Scientist: The target is a bacterial GIY-YIG domain-containing protein, with this sequence: MNYVYILKCVDGTLYTGWTNNLEKRLKAHSSGKGAKYTRCRLPVELVYYEVYEDKISAMKREYEIKKLKRNEKLELIKK

The starting antibody Fv is: VH: QVQLVQSGAELKKPGSSVKVSCKASGYSLNDQIINWVKQAPGQGLEWIGRILSDFDFTHYNQDFKDKATLTVDKSTNTAYMELSSLRSEDTAVYYCARQSPHYLLDWGQGTLVTVSS VL: DIQMTQSPSTLSASVGDRVTITCKASENVGNRLSWYQQKPGKAPKLLIYGASKLHTGVPSRFSGSGSGTDFTLTISSLQPDDFATYYCGQIDNRDGTFGQGTKVEVK

Backbone model:
Amino acid sequence: MNYVYILKCVDGTLYTGWTNNLEKRLKAHSSGKGAKYTRCRLPVELVYYEVYEDKISAMKREYEIKKLKRNEKLELIKK
Amino acid sequence: QVQLVQSGAELKKPGSSVKVSCKASGYSLNDQIINWVKQAPGQGLEWIGRILSDFDFTHYNQDFKDKATLTVDKSTNTAYMELSSLRSEDTAVYYCARQSPHYLLDWGQGTLVTVSS
Amino acid sequence: DIQMTQSPSTLSASVGDRVTITCKASENVGNRLSWYQQKPGKAPKLLIYGASKLHTGVPSRFSGSGSGTDFTLTISSLQPDDFATYYCGQIDNRDGTFGQGTKVEVK
């Protein structure tokens, strides 16, 4: 399955990504082998996810979520 | 051949709790999403919540937020739902189901929980 | 919250009849609508996903149509095995909602 996810970083900032293997990707983030953004902001916590059958749908949704303002992302997380 | 096998029927008194198990066979619960569904006698299906197995990441129907707790034991490949502070209206058959992205594909056989005074 | 309304609640039919069940969503759900069959004492079984796609092993007399808010399940020629309760459902990225069910009974 294809996941779009949001991580909460140690500084309270939010990171959005997509993956076809959520466990492996989050382990990479937590070990400092994920993304440049999260590497300097450990620890990170999974706070939101969505699931899609195909890669294109997940990538489109990741792009949409990245454009949201912080308060809009927080509303997704709270729901 | 994917199967979800649930624990047997439970007879409980009001105020107690119950923990229903849902064991997966034919696949690992790793990166799987398990949903729980309530069906009261003679009633329809009501979504309780779901858990992303590897992270204990849960979403709950607001009506069940203070009633149900979802967990997964990866070592036994088993999902659990615990119902607390049982009342007569909690009497129902409870199903676990594996989510494909937008539908429930594999269903457990159901667990009858009866709460009687 | 998305609400799913099925019609009718109960339907009496004979073997060979064409049966139509509708489901209306309170919000646009695209094609992310599924149909389930449940017999007494049994777990629900998936029939249709993505509004119109038949699950493996489901007889071709079952079909689904619709998108957005209005969806239809059709049984082209009812068979004895089809007397059951049918539910529409929407499982989105955070939540799930089911219709109240349609019981298809022998006439």

Colleague: All structures and binding outcomes here are computed, not measured.

Scientist: Numbering each chain sequentially, with HC and LC marking the antibody's heavy and light chains, what does HC Phe57Met do?

Colleague: Predicted affinity is about the same. In CDR-H2, methionine covers the same target strand as phenylalanine, Leu46 through Tyr49, so an aromatic ring seems dispensable. The starting design remains the running best.

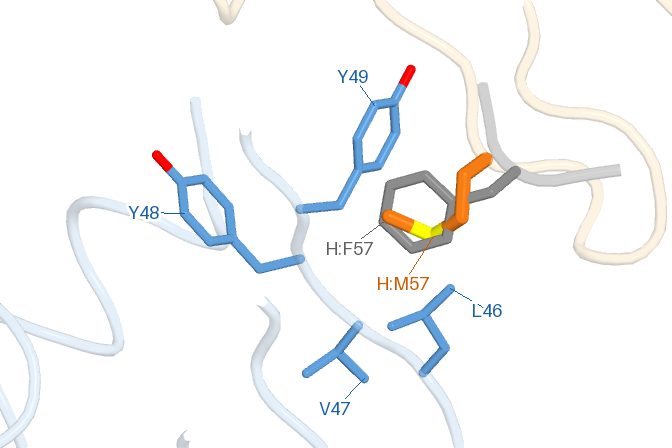
HC Phe57Met beside target Leu46 through Tyr49, with the old side chain gray, the new one orange and target residues blue. In every panel, a dashed line is a polar contact in that particular model; the text counts only contacts that most of the models share.

Scientist: What about LC Asp95Pro, in CDR-L3?

Colleague: It scores level with the running best and is not kept. Either residue only grazes target Lys79. Elsewhere, HC His102 gains a hydrogen bond to the target's Val51 backbone, while LC Arg94 loses contact with target Tyr48.

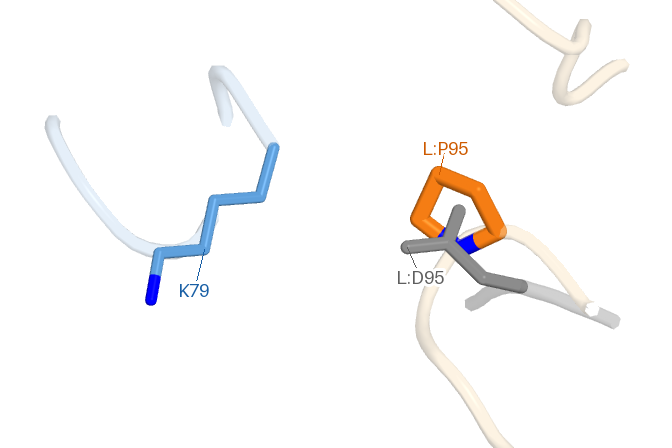
LC Asp95Pro near target Lys79.

Scientist: And HC Asp54Ala, in CDR-H2?

Colleague: This mutant is expected to be a stronger binder and becomes the running best. Aspartate puts a negative charge beside target Glu23. Alanine keeps the packing without that repulsion, which probably outweighs HC Phe57 and LC Arg94 losing contact with target Tyr48.

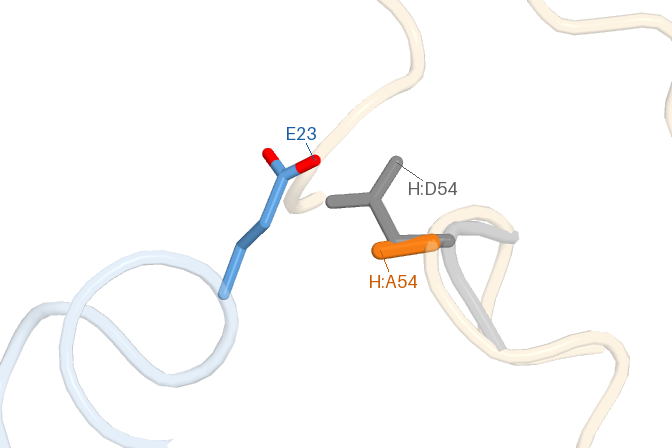
HC Asp54Ala beside target Glu23.

Scientist: How does HC Phe55Ala fare with HC Tyr103Arg?

Colleague: Predicted affinity is far higher, and both carry forward. In CDR-H3, tyrosine only brushes target Glu53, whereas arginine forms a salt bridge with it. In CDR-H2, alanine gives up most of phenylalanine's packing against target Leu22, Glu23, Leu26 and Leu46, but HC Leu52 and Ala54 gain contact with Leu22. Charge pairing and a closer loop fit may both help, though their contributions cannot be separated.

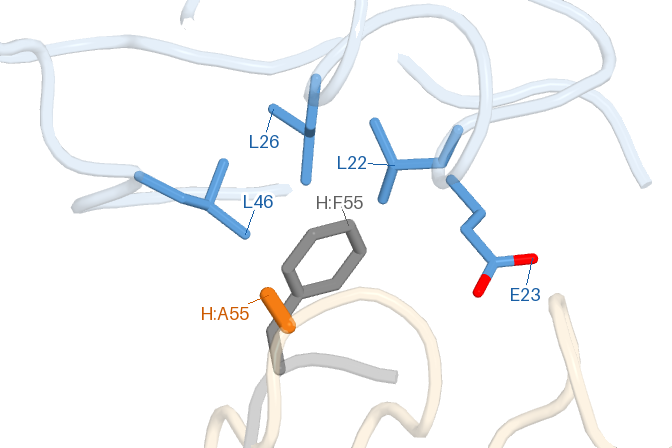
HC Phe55Ala with target Leu22, Glu23, Leu26 and Leu46.

Scientist: What happens with HC Asp31Ala and HC Pro101Trp?

Colleague: The mutant scores far below the running best and is dropped. Asp31, in CDR-H1, hydrogen-bonds with target Tyr3, Leu22 and Glu23, while Pro101, in CDR-H3, rests against target Val51, Tyr52 and Glu53. Lost bonds or tryptophan's bulk could be responsible, but the mutant's placement is too uncertain to tell.

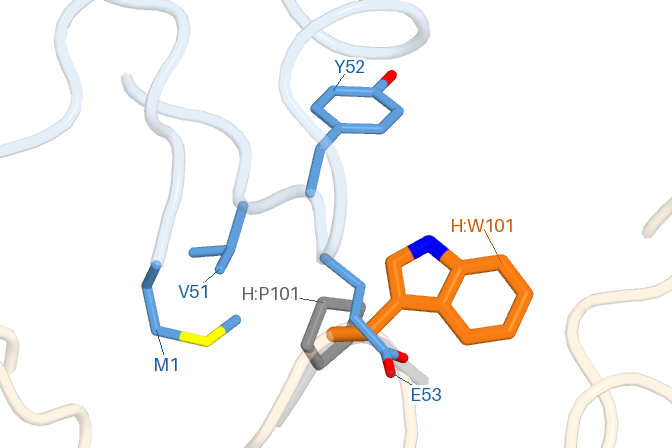
HC Pro101Trp with target Met1, Val51, Tyr52 and Glu53.

Scientist: And HC Asn30Glu with LC Asn93Arg?

Colleague: The modelled interaction is essentially unchanged, so neither is kept. In CDR-L3, arginine adds a salt bridge to target Glu50 and a hydrogen bond to target Tyr52, but approaches the target's positive Arg61. In CDR-H1, glutamate keeps asparagine's packing on target Glu23 while bringing like charges together. Gains and penalties may cancel.

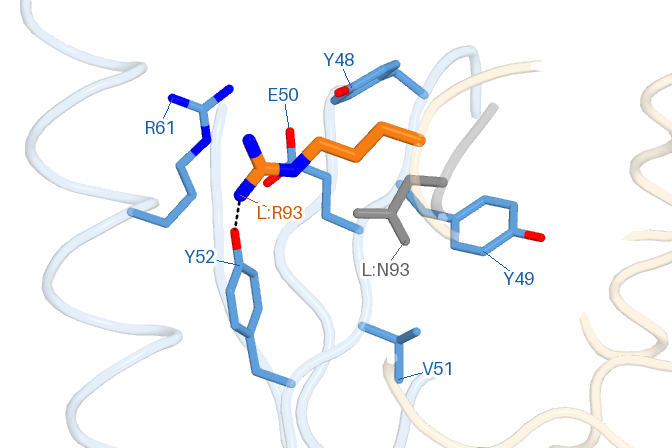
LC Asn93Arg with target Tyr48 through Tyr52 and Arg61.

Scientist: What does LC Arg94Asp do in CDR-L3?

Colleague: Predicted affinity is lower, so arginine stays. Both residues lie against target Lys79, and although aspartate might seem a natural partner for lysine, no salt bridge appears. The contacts leave this loss unexplained.

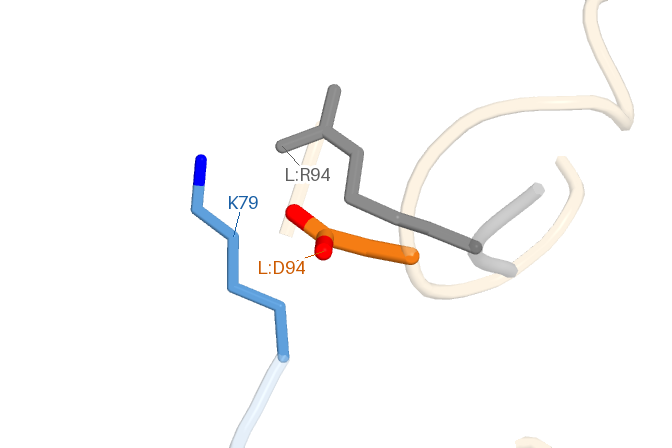
LC Arg94Asp beside target Lys79.

Scientist: How about HC Arg103Lys with LC Asn93Tyr?

Colleague: The pair is inferior by the score and is set aside. Lysine retains the salt bridge to target Glu53. Tyrosine keeps asparagine's contact with target Glu50 and reaches target Tyr48, as LC Arg94 now does too. The added contacts don't account for the decline, and either change could cause it.

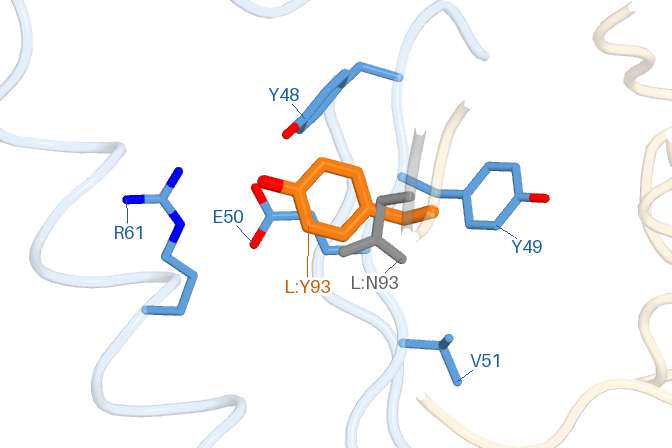
LC Asn93Tyr with target Tyr48 through Val51 and Arg61.

Scientist: What does HC Phe57Met do on the current running best?

Colleague: Here the modelled interaction gets stronger, and methionine is kept. Both side chains touch target Leu46, Val47 and Tyr49, so the contacts show no clear cause. The same change was neutral earlier; perhaps flexible methionine fits better now that HC positions 54 and 55 are alanines.

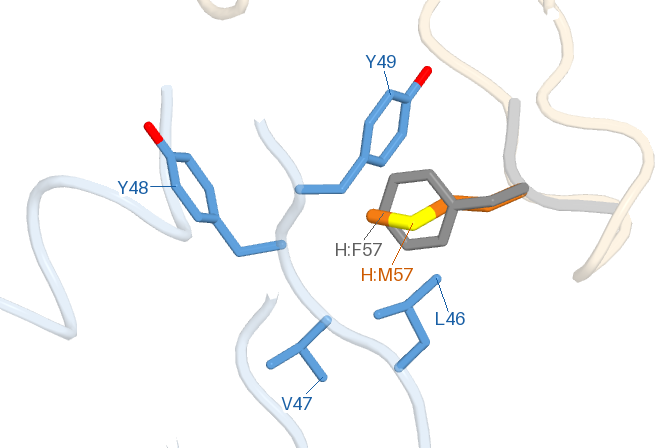
HC Phe57Met beside target Leu46 through Tyr49.

Scientist: And HC Asp31Thr with HC Arg103Asn?

Colleague: That is expected to be a weaker binder, so the running best stands. Threonine loses the hydrogen bond from position 31's backbone to target Tyr3. The shorter, neutral asparagine loses the salt bridge to target Glu53 and finds no steady partner. Either loss could matter.

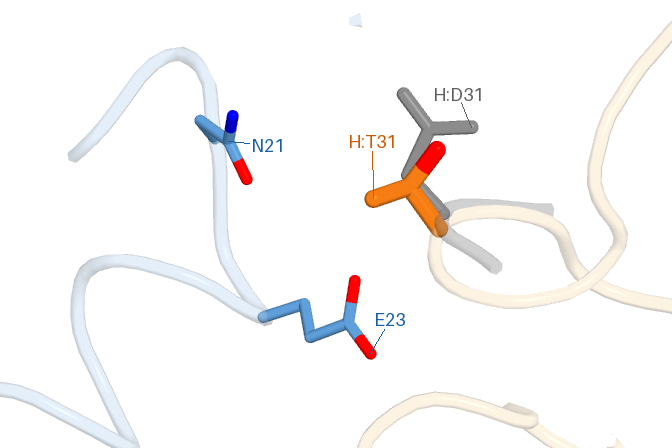
HC Asp31Thr near target Asn21 and Glu23.

Scientist: What comes of HC Ala54Leu?

Colleague: It scores below the running best, and alanine stays. Leucine reaches target Leu26 as well as Leu22 and Glu23. However, HC Asn30 loses target Glu23, and HC Ile33 loses target Met1 and Val51. Despite some new contacts elsewhere, the extra bulk seems to unsettle the neighbouring CDR-H1.

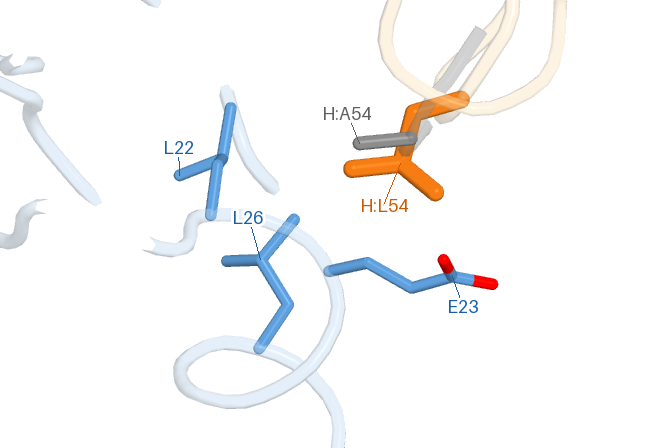
HC Ala54Leu with target Leu22, Glu23 and Leu26.

Scientist: And HC Asn30Thr?

Colleague: Predicted affinity holds steady, and asparagine remains. Both small polar residues pack against target Glu23, apparently about equally well.

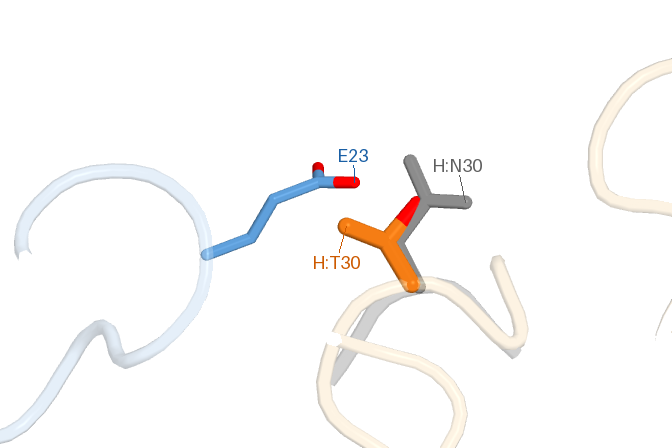
HC Asn30Thr beside target Glu23.

Scientist: What about HC Leu52His with HC His59Phe, both in CDR-H2?

Colleague: The modelled interaction gets much weaker, and both are discarded. Histidine keeps leucine's contacts with target Tyr3, Leu22 and Tyr49, even adding a hydrogen bond to Tyr3, but HC Ala54 loses Leu22. Position 59 touches Tyr49 either way. A polar ring may suit this hydrophobic patch poorly, though phenylalanine could share the blame.

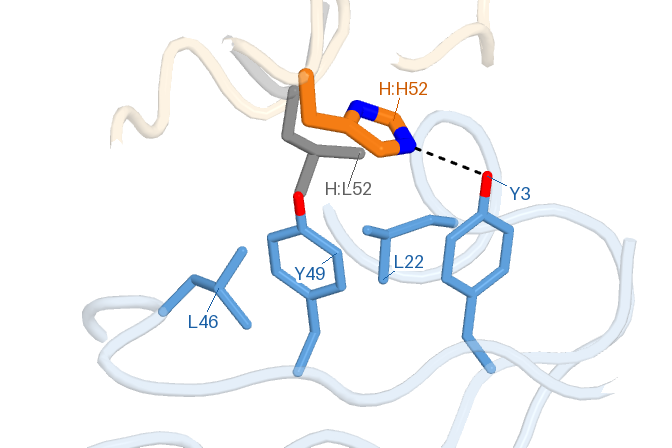
HC Leu52His with target Tyr3, Leu22, Leu46 and Tyr49.

Scientist: How do HC Asp31Asn and HC Ser100Lys fare?

Colleague: Together they are superior by the score and give a new running best. Asparagine keeps the bond to target Tyr3 and hydrogen-bonds to target Asn21 and the backbone of Leu22 and Glu23. Aspartate makes those backbone bonds in some predictions too, but carries a negative charge near Glu23. In CDR-H3, lysine packs against target Met1, which serine hardly reaches. Either change may supply the gain.

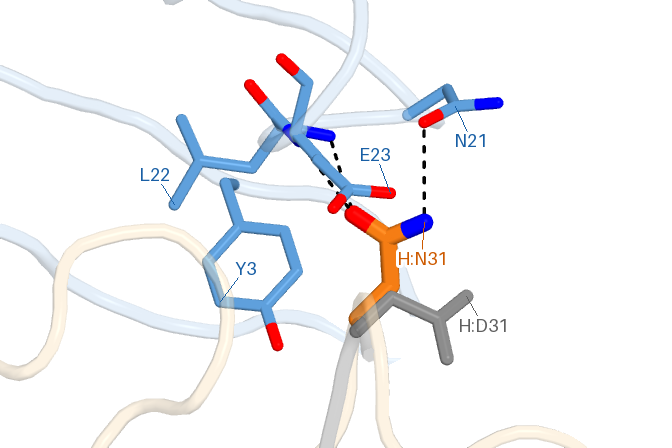
HC Asp31Asn with target Tyr3, Asn21, Leu22 and Glu23.

Scientist: What does HC Gln32Asp do in CDR-H1?

Colleague: It scores about the same and is not kept. Both residues only skim target Met1 and Tyr3, so the added charge probably has little to act on.

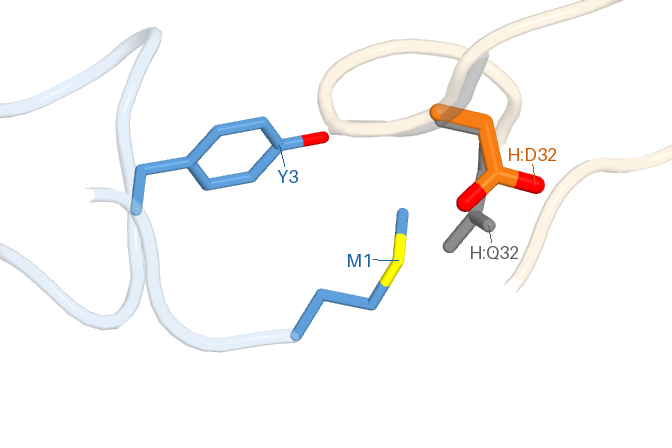
HC Gln32Asp near target Met1 and Tyr3.

Scientist: And HC Gln32Asp together with HC Asp56Ser?

Colleague: Predicted affinity again shows no real change, so the running best stands. Position 32 stays peripheral, and neither aspartate nor serine at 56, in CDR-H2, has a lasting target contact.

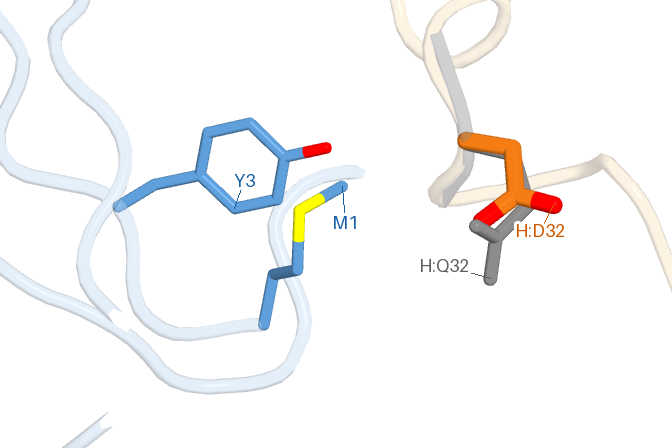
HC Gln32Asp, from the paired mutant, near target Met1 and Tyr3.

Scientist: Which design is best overall?

Colleague: The one carrying HC Asp31Asn, Asp54Ala, Phe55Ala, Phe57Met, Ser100Lys and Tyr103Arg, with the LC unchanged. Its predicted affinity is far higher than the starting design's, and its interface is modelled with confidence.

Its sequence is: VH: QVQLVQSGAELKKPGSSVKVSCKASGYSLNNQIINWVKQAPGQGLEWIGRILSAADMTHYNQDFKDKATLTVDKSTNTAYMELSSLRSEDTAVYYCARQKPHRLLDWGQGTLVTVSS VL: DIQMTQSPSTLSASVGDRVTITCKASENVGNRLSWYQQKPGKAPKLLIYGASKLHTGVPSRFSGSGSGTDFTLTISSLQPDDFATYYCGQIDNRDGTFGQGTKVEVK

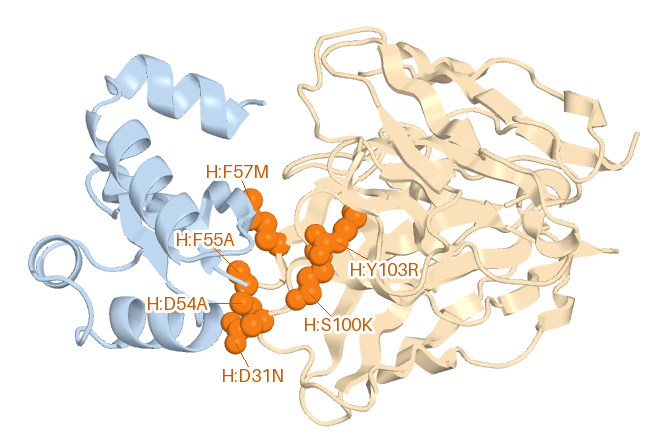
The final complex, with the target pale blue, the binder pale orange and side chains that differ from the start as orange spheres.

Scientist: So what does this target want from a binder?

Colleague: The predictions favor hydrophobic cover for target Tyr3, Leu22, Leu46 and Tyr49, supplied by HC Leu52 and Met57, with small alanines at HC 54 and 55. Around target Asn21 and Glu23 they favor neutral hydrogen-bonding residues such as HC Asn31, and framework HC Lys74 offers Glu23 a salt bridge. Target Glu53 pairs with HC Arg103, beside the compact HC Pro101, while HC Lys100 packs on target Met1. LC Asn93 and Arg94 hold the target's backbone at Val51 and Lys79.

They argue against acid or bulk at HC 54 and aspartate at LC 94. Less certainly, since the changes come in pairs, they disfavor histidine at HC 52, tryptophan at HC 101 and losing the salt bridge at HC 103. Extra contacts alone do not reliably raise predicted affinity.